Biochemist: The target is acyl-CoA thioester hydrolase from Rubritalea: MKEFPVYERRVQFCDTDMARIVHFSKVLCMVEEAEHALLHDIGVPAVDRDGGFPKVHVEIDYRSPLRYRDIAAIQFRLLEVGSKSLSYGFRIYVGERLAAEGRITTVLIDMEGKSRVISDEWRQTLSEYVADWEDVGQLGA

The starting nanobody is: EVQLVESGGGLVQAGGSLRLSCVASGITVDGRYLAWYRQPPGNERDWVATIGSLSIYYADSVKGRFTVSRDNAKNTLYLQMNSLEPEDTATYYCWDLSYSIWGQGTLVTVSS

Computed backbone of the complex, before any changes:
Amino acid sequence: MKEFPVYERRVQFCDTDMARIVHFSKVLCMVEEAEHALLHDIGVPAVDRDGGFPKVHVEIDYRSPLRYRDIAAIQFRLLEVGSKSLSYGFRIYVGERLAAEGRITTVLIDMEGKSRVISDEWRQTLSEYVADWEDVGQLGA
Amino acid sequence: EVQLVESGGGLVQAGGSLRLSCVASGITVDGRYLAWYRQPPGNERDWVATIGSLSIYYADSVKGRFTVSRDNAKNTLYLQMNSLEPEDTATYYCWDLSYSIWGQGTLVTVSS
Repeated sequence: MKEFPVYERRVQFCDTDMARIVHFSKVLCMVEEAEHALLHDIGVPAVDRDGGFPKVHVEIDYRSPLRYRDIAAIQFRLLEVGSKSLSYGFRIYVGERLAAEGRITTVLIDMEGKSRVISDEWRQTLSEYVADWEDVGQLGA
Repeated sequence: EVQLVESGGGLVQAGGSLRLSCVASGITVDGRYLAWYRQPPGNERDWVATIGSLSIYYADSVKGRFTVSRDNAKNTLYLQMNSLEPEDTATYYCWDLSYSIWGQGTLVTVSS
């Protein structure tokens, strides 16, 4: 199983809303930053000239708020490589505090939006990063 | 094989200082999300400090007294503990989030 770096980024003012915390939808944008950073680093681009990996399913639990200037630490792990799909788990921390956790699923599509099979080359690369979610570490007890 | 090995524990009088080391092998410490935990005798493990690429955090009970750092050249994570109190008596562990692995621990005993 190859290493997945934790993706860190500071909460910006434009991430927040009138409740003075990160808007619930902006949390998903942070998860997408982590997804794209991973895919870029391993050579399986999230979007290119031939298509991309749009999200088709999202589950998220909001455990505690993210606030302006917090540094969000995003644990993001590939859990399954399907025929046309990728499934991921994520957790977002501020220090040891869990802010959010969930799952996302993406599907590979062509330029016309039609789903297509993940190539053997990409499958071989991606399979090296698959983790069992129960084995992925958690901060804070 | 990825391993974390803690060292530097021992007996120290209250008010004293101690520096713990966690030497990594099979991984580099540079840029990683690493933590120190401690387990007081007969109790659960408690979080102590975390160091990431952009962030450093401390438990309220140790803030201002403990400092976490890393030395990339030695591939080592440090915990500098100052103004030690008997409540700091515990086995100290380093931990890596990405691999979800623990070291064997190093015992710190703080006498009154």

Structural biologist: Every structure here is a computed model of the two proteins together, so every outcome is a prediction rather than a measurement.

Biochemist: Numbering each chain sequentially, what do the binder substitutions p.Arg32Lys in CDR1 and p.Leu54Met in CDR2 do together?

Structural biologist: They leave predicted stability about the same, so the parent sequence, the best design so far, stays. Lys32 keeps the positive charge and the salt bridge to target Glu3, though not arginine's packing. Met54 preserves leucine's contacts with target Glu8 and Ile71 and also reaches Arg9, to no evident benefit.

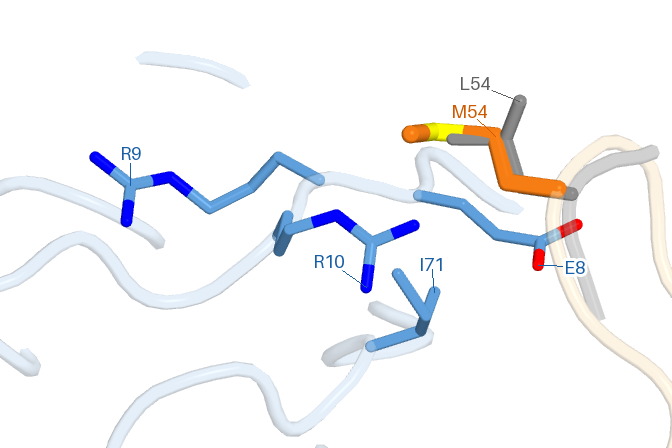
The p.Leu54Met site, with the old side chain gray, the new one orange, and target Glu8, Arg9, Arg10 and Ile71 blue. Each close-up shows one of several predicted models, with close polar atoms joined by dashes; the discussion ignores those that don't recur across predictions.

Biochemist: What about p.Ser53Asn in CDR2?

Structural biologist: No real change is predicted, and it isn't kept. Ser53 hydrogen-bonds to target Glu8 through both backbone and side chain. Asparagine retains only the backbone bond, suggesting that the hydroxyl is dispensable.

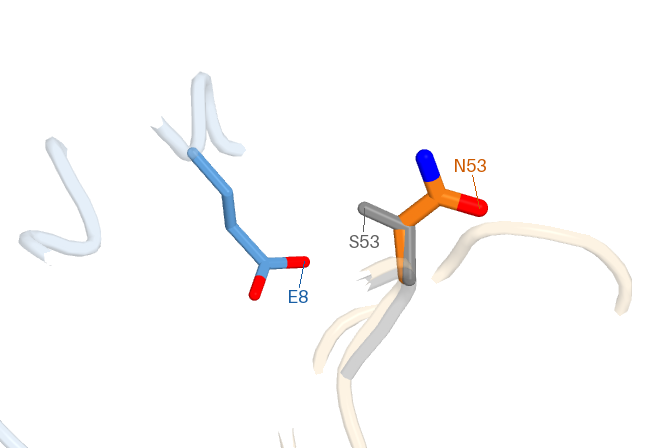
Binder p.Ser53Asn beside target Glu8.

Biochemist: And p.Ser53Arg combined with p.Arg32Asn?

Structural biologist: That mutant is predicted to be roughly as stable in complex as the parent sequence, which stands. Asn32 replaces the salt bridge to target Glu3 with a hydrogen bond, Arg53 holds target Glu8 by its backbone alone, and binder Leu97 loses its packing against target Gly137. A charge at position 32 seems optional, at least in this pairing.

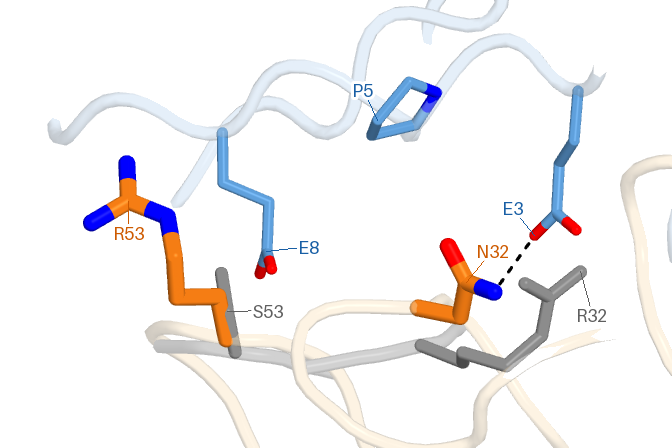
Binder p.Ser53Arg and p.Arg32Asn with target Glu3, Pro5 and Glu8.

Biochemist: How does p.Leu97Asp in CDR3 fare?

Structural biologist: It is predicted to destabilize the complex severely and is discarded. Leu97 lies against target Gln75, Tyr93 and the loop from Gly137 to Leu139. The mutant can't be placed reliably, but a likely problem is that a carboxylate gives up hydrophobic packing and is costly to remove from water.

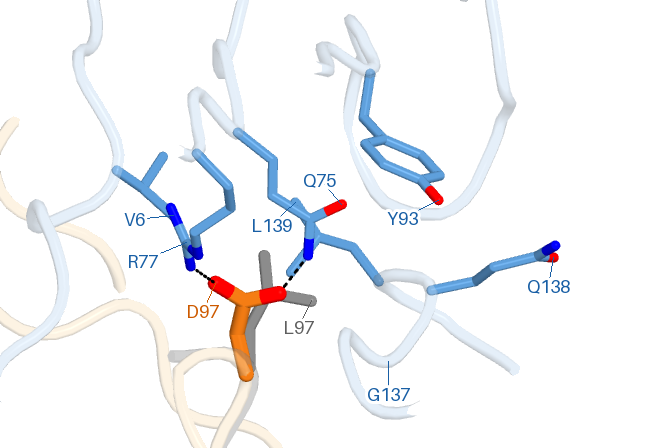
Binder p.Leu97Asp among target Gln75, Tyr93, Gly137, Gln138 and Leu139.

Biochemist: Further along CDR3, what does p.Ser100Trp do?

Structural biologist: The prediction is that it destabilizes the complex, so serine stays. Ser100 rests against target Gly137, while tryptophan also covers Val136, Gln138 and Ala141. However, binder Leu97 loses contact with target Gly137 and Gln138, so the bulky ring may be competing with its neighbor for that loop.

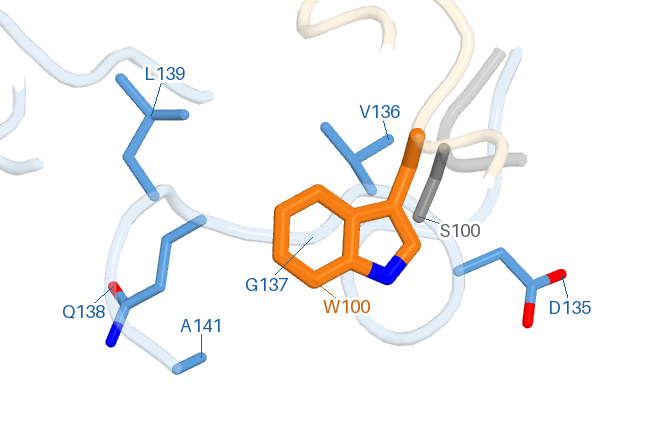
Binder p.Ser100Trp with target Val136, Gly137, Gln138 and Ala141.

Biochemist: Back in CDR2, what about p.Ser55Ala?

Structural biologist: Predicted stability hardly moves, and the parent sequence is retained. Removing the hydroxyl ends a hydrogen bond to target Glu8, and alanine only grazes target Ile71, where serine packs. Binder Tyr37 gains contact with target Leu139, while binder Leu97 again loses Gly137 and Gln138. That loss alone therefore probably doesn't explain the tryptophan result.

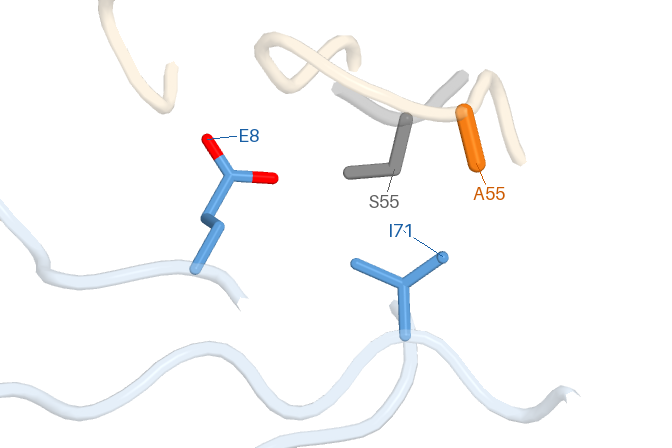
Binder p.Ser55Ala next to target Glu8 and Ile71.

Biochemist: What happens with p.Tyr33Gln in CDR1?

Structural biologist: It is predicted to destabilize the complex greatly, and is dropped. Tyr33 nestles against target Val6, Glu8, Ala73 and Leu139 and hydrogen-bonds to the backbone of Gly95. No dependable arrangement emerges for the mutant. Glutamine can form hydrogen bonds, but presumably can't replace a broad ring that touches several target segments at once.

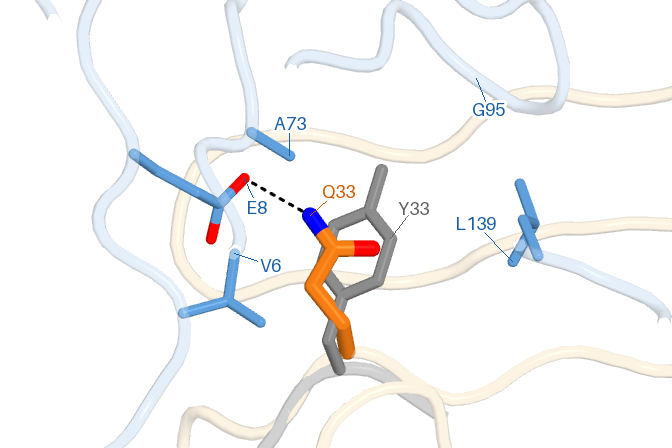
Binder p.Tyr33Gln with target Val6, Glu8, Ala73, Gly95 and Leu139.

Biochemist: Suppose p.Tyr33Gln comes with p.Ser100Phe?

Structural biologist: Strong destabilization is again predicted, and neither is kept. The model is too uncertain to assign new contacts. Losing Tyr33 is enough to account for the result, and an aromatic ring at position 100 offers no rescue.

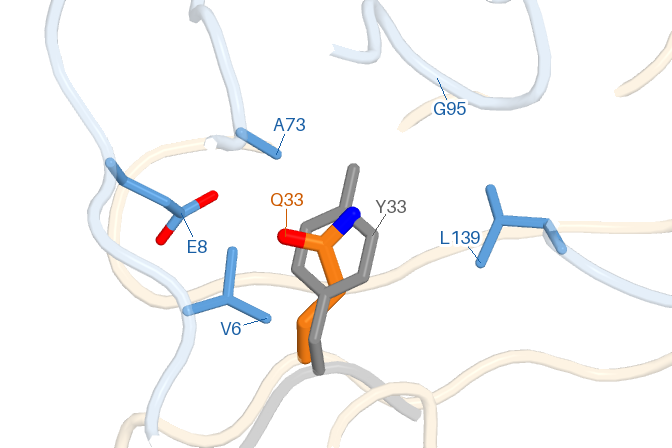
The p.Tyr33Gln site of the double mutant, with target Val6, Glu8, Ala73, Gly95 and Leu139.

Biochemist: How about p.Leu97Tyr with p.Tyr99Arg, both in CDR3?

Structural biologist: The pair is predicted to be about neutral, so the parent sequence remains. Arg99 keeps tyrosine's packing against target Glu3, adding a salt bridge to it and a hydrogen bond to the Met1 backbone. Tyr97 retains only Leu139 among leucine's target partners, but bonds to the Gly140 backbone. The binder shifts, costing its Tyr33 the bond to target Gly95 and its Trp95 the packing against target Gly137 and Gln138. Gains and losses may cancel.

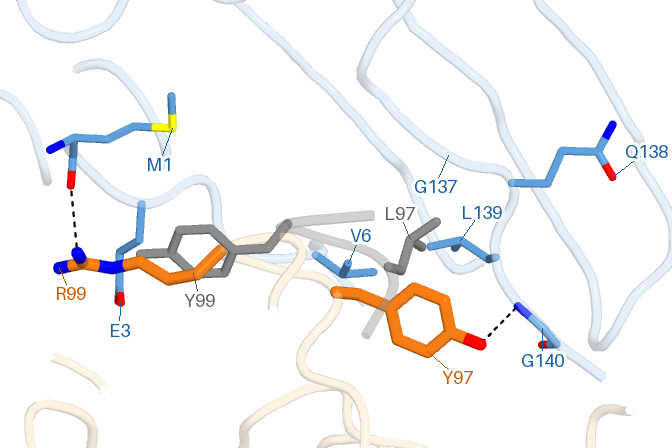
Binder p.Leu97Tyr and p.Tyr99Arg with target Met1, Glu3, Leu139 and Gly140.

Biochemist: What do p.Ser53His and p.Ser55Asn do together?

Structural biologist: They are predicted to destabilize the complex sharply and are set aside. Both serines hydrogen-bond to target Glu8, and Ser55 also meets target Ile71. Two larger side chains might crowd that spot, but without a trustworthy placement the contacts can't show which is responsible.

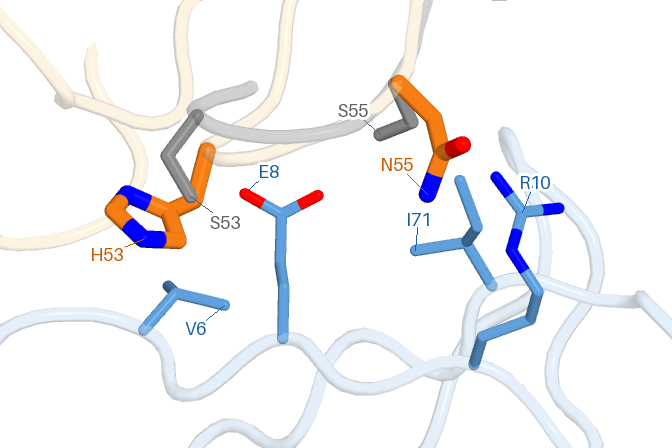
The p.Ser53His and p.Ser55Asn mutant laid onto the earlier design's pose, near target Glu8 and Ile71.

Biochemist: And p.Ser98Asn in CDR3?

Structural biologist: This substitution is predicted to stabilize the complex, and the mutant becomes the parent sequence. Ser98 offers only a backbone hydrogen bond to target Arg77. Asparagine keeps that, packs against target Glu3 and hydrogen-bonds to the backbone of target Phe4. Its amide apparently reaches a polar partner that serine is too short to use.

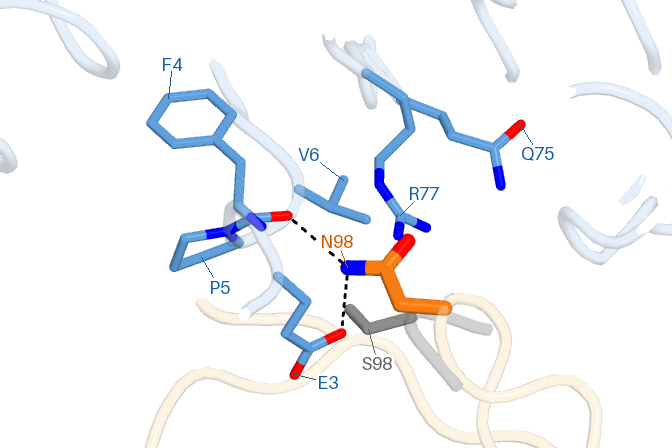
Binder p.Ser98Asn with target Glu3, Phe4, Gln75 and Arg77.

Biochemist: On that background, what about p.Leu54Val with p.Ser100Asp?

Structural biologist: A large destabilization is predicted, so neither carries forward. Leu54 packs against target Glu8 and Ile71, while Ser100 now just brushes target Asp135 and Gly137. The mutant's position is unresolved. Shorter, beta-branched valine might fit poorly, or aspartate might repel Asp135, but the effects can't be separated.

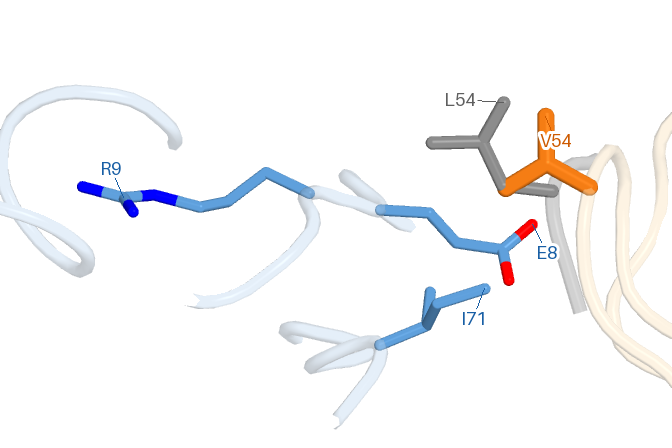
Binder p.Leu54Val beside target Glu8, Arg9 and Ile71.

Biochemist: What does p.Tyr99Leu do?

Structural biologist: It is predicted to stabilize the complex and joins Asn98 in the parent sequence. Tyrosine packs against target Glu3, whereas leucine only skims Met1, Glu3 and Asp135, so its own contacts don't explain the gain. Binder Asn98 acquires a hydrogen bond to target Gln75, however; perhaps the smaller neighbor lets the loop settle.

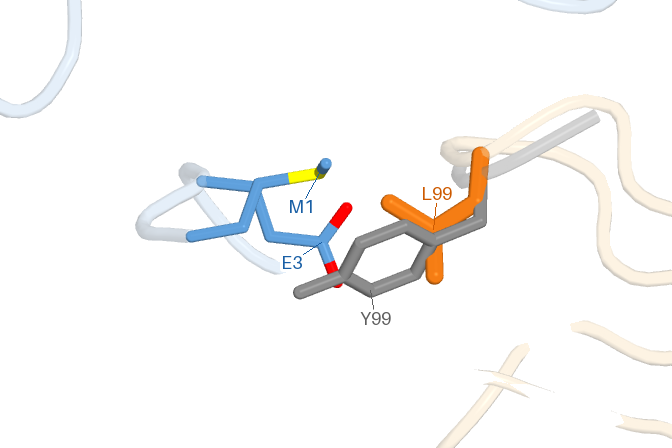
Binder p.Tyr99Leu near target Met1 and Glu3.

Biochemist: How does p.Asn98Gly compare?

Structural biologist: Glycine is predicted to destabilize the complex markedly, so Asn98 stays. The backbone bond to target Arg77 survives, but the contacts with target Glu3, Phe4 and Gln75 vanish. Despite some new packing elsewhere, binder Arg32 also loses its salt bridge, and binder Tyr33 its contact with target Leu139. The amide probably anchors the loop, which glycine's flexibility may loosen further.

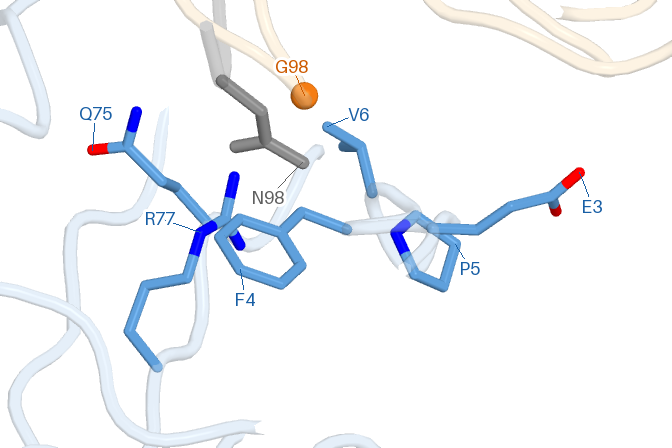
Binder p.Asn98Gly with target Glu3, Phe4, Gln75 and Arg77.

Biochemist: What about p.Thr50Ile in CDR2 together with p.Ser100Asn?

Structural biologist: Together they are predicted to stabilize the complex, and both enter the parent sequence. Thr50 scarcely reaches target Gly95 and Leu139, whereas the larger, nonpolar isoleucine packs against Glu96 and Leu139. Asn100 turns a glancing contact with target Gly137 into a closer one. The added packing seems to outweigh losses that include binder Tyr57's hydrogen bond to target Ile71, though neither substitution can be credited alone.

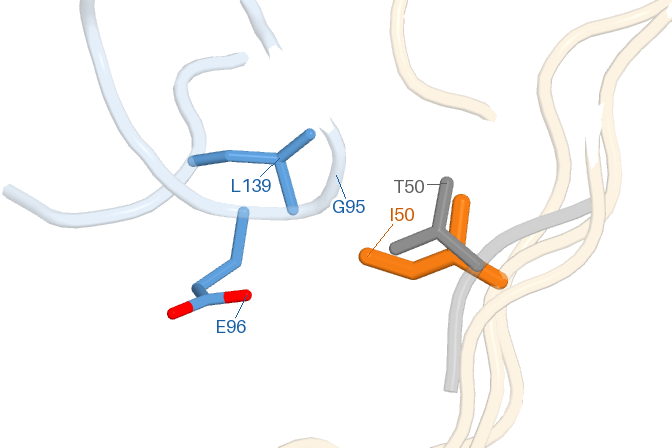
Binder p.Thr50Ile with target Gly95, Glu96 and Leu139.

Biochemist: And p.Ser53His by itself?

Structural biologist: Predicted stability is essentially unchanged, and serine stays. Like asparagine and arginine, histidine keeps just the backbone bond to target Glu8. That points to Asn55, or the combination, as the trouble in the earlier histidine mutant, although the parent sequence now differs.

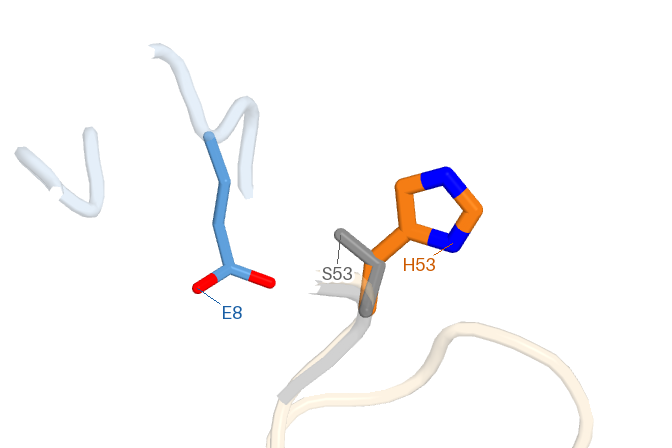
Binder p.Ser53His beside target Glu8.

Biochemist: What comes of p.Tyr33Phe with p.Asn100Ile?

Structural biologist: This mutant is predicted to destabilize the complex heavily and isn't adopted. Lacking the hydroxyl, Phe33 loses the bond to target Gly95 and leaves Ala73 and Leu139, lying along Pro5 to Glu8. Ile100 leaves target Gly137 and only grazes Tyr129. The binder's Arg32 salt bridge and its Asn98 bond to target Arg77 also go. The hydroxyl may help position the binder, but Ile100 could share the blame.

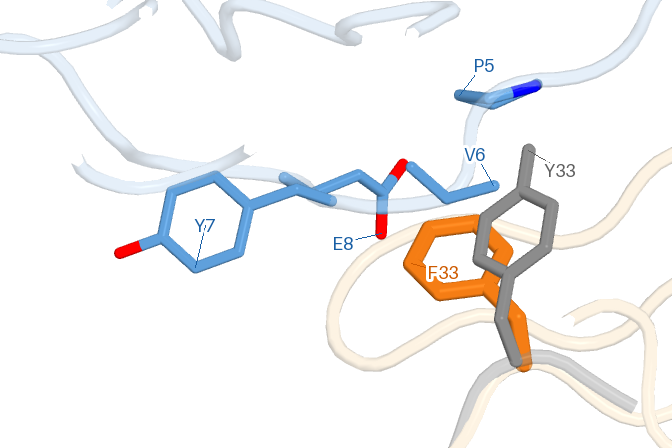
The p.Tyr33Phe site, with the old binder laid onto the new pose beside target Pro5, Val6, Tyr7 and Glu8.

Biochemist: And p.Tyr33Phe paired with p.Gly52Asp in CDR2?

Structural biologist: That pair is also predicted to destabilize the complex greatly, leaving the parent sequence in place. There is no reliable model of its contacts. Gly52 sits at the edge of target Glu8, so aspartate could bring crowding and charge repulsion on top of the missing hydroxyl, though neither substitution is isolated.

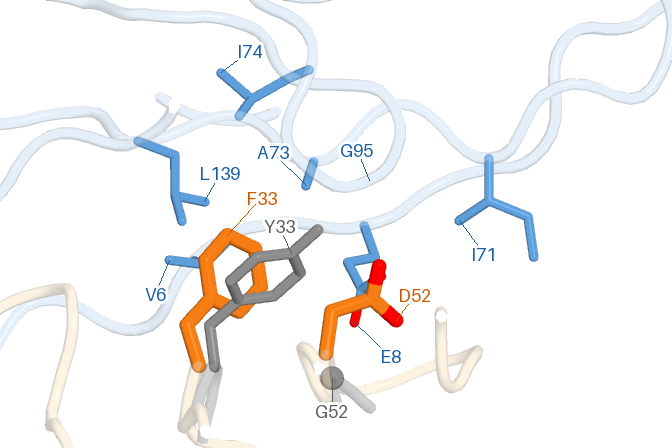
The p.Tyr33Phe and p.Gly52Asp mutant laid onto the earlier design's pose, with target Val6, Glu8, Ile71, Gly95 and Leu139.

Biochemist: Which design is best overall?

Structural biologist: The one carrying p.Thr50Ile, p.Ser98Asn, p.Tyr99Leu and p.Ser100Asn. Its interface is confidently modeled, and its complex is predicted to be far more stable than the starting one. Its sequence is: EVQLVESGGGLVQAGGSLRLSCVASGITVDGRYLAWYRQPPGNERDWVAIIGSLSIYYADSVKGRFTVSRDNAKNTLYLQMNSLEPEDTATYYCWDLNLNIWGQGTLVTVSS

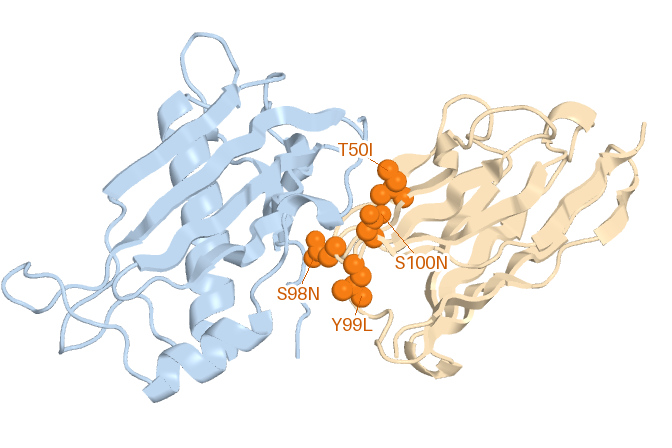
The whole final complex, with the target pale blue, the binder pale orange and the side chains that differ from the start as orange spheres.

Biochemist: So what does this target want from a binder?

Structural biologist: The predictions favor tyrosine at binder position 33, with a ring to pack among target Val6, Glu8, Ala73 and Leu139 and a hydroxyl to reach Gly95. They favor hydrophobic side chains around target Leu139, here Trp95, Leu97 and Ile50, and asparagine at 98, bonding to target Phe4, Gln75 and Arg77. Leucine is preferred to tyrosine at 99, and Asn100 is favored in company with Ile50.

Binder residues 53 to 55 hold target Glu8, and either serine hydroxyl appears expendable alone. Binder Arg32 pairs with target Glu3, though lysine and asparagine are tolerated in the combinations modeled. The predictions argue against glutamine at 33, aspartate at 97, glycine at 98 and tryptophan at 100. On the evidence of paired substitutions only, they also discourage Phe33, Asp52, Val54 with Asp100, and enlarging positions 53 and 55 together.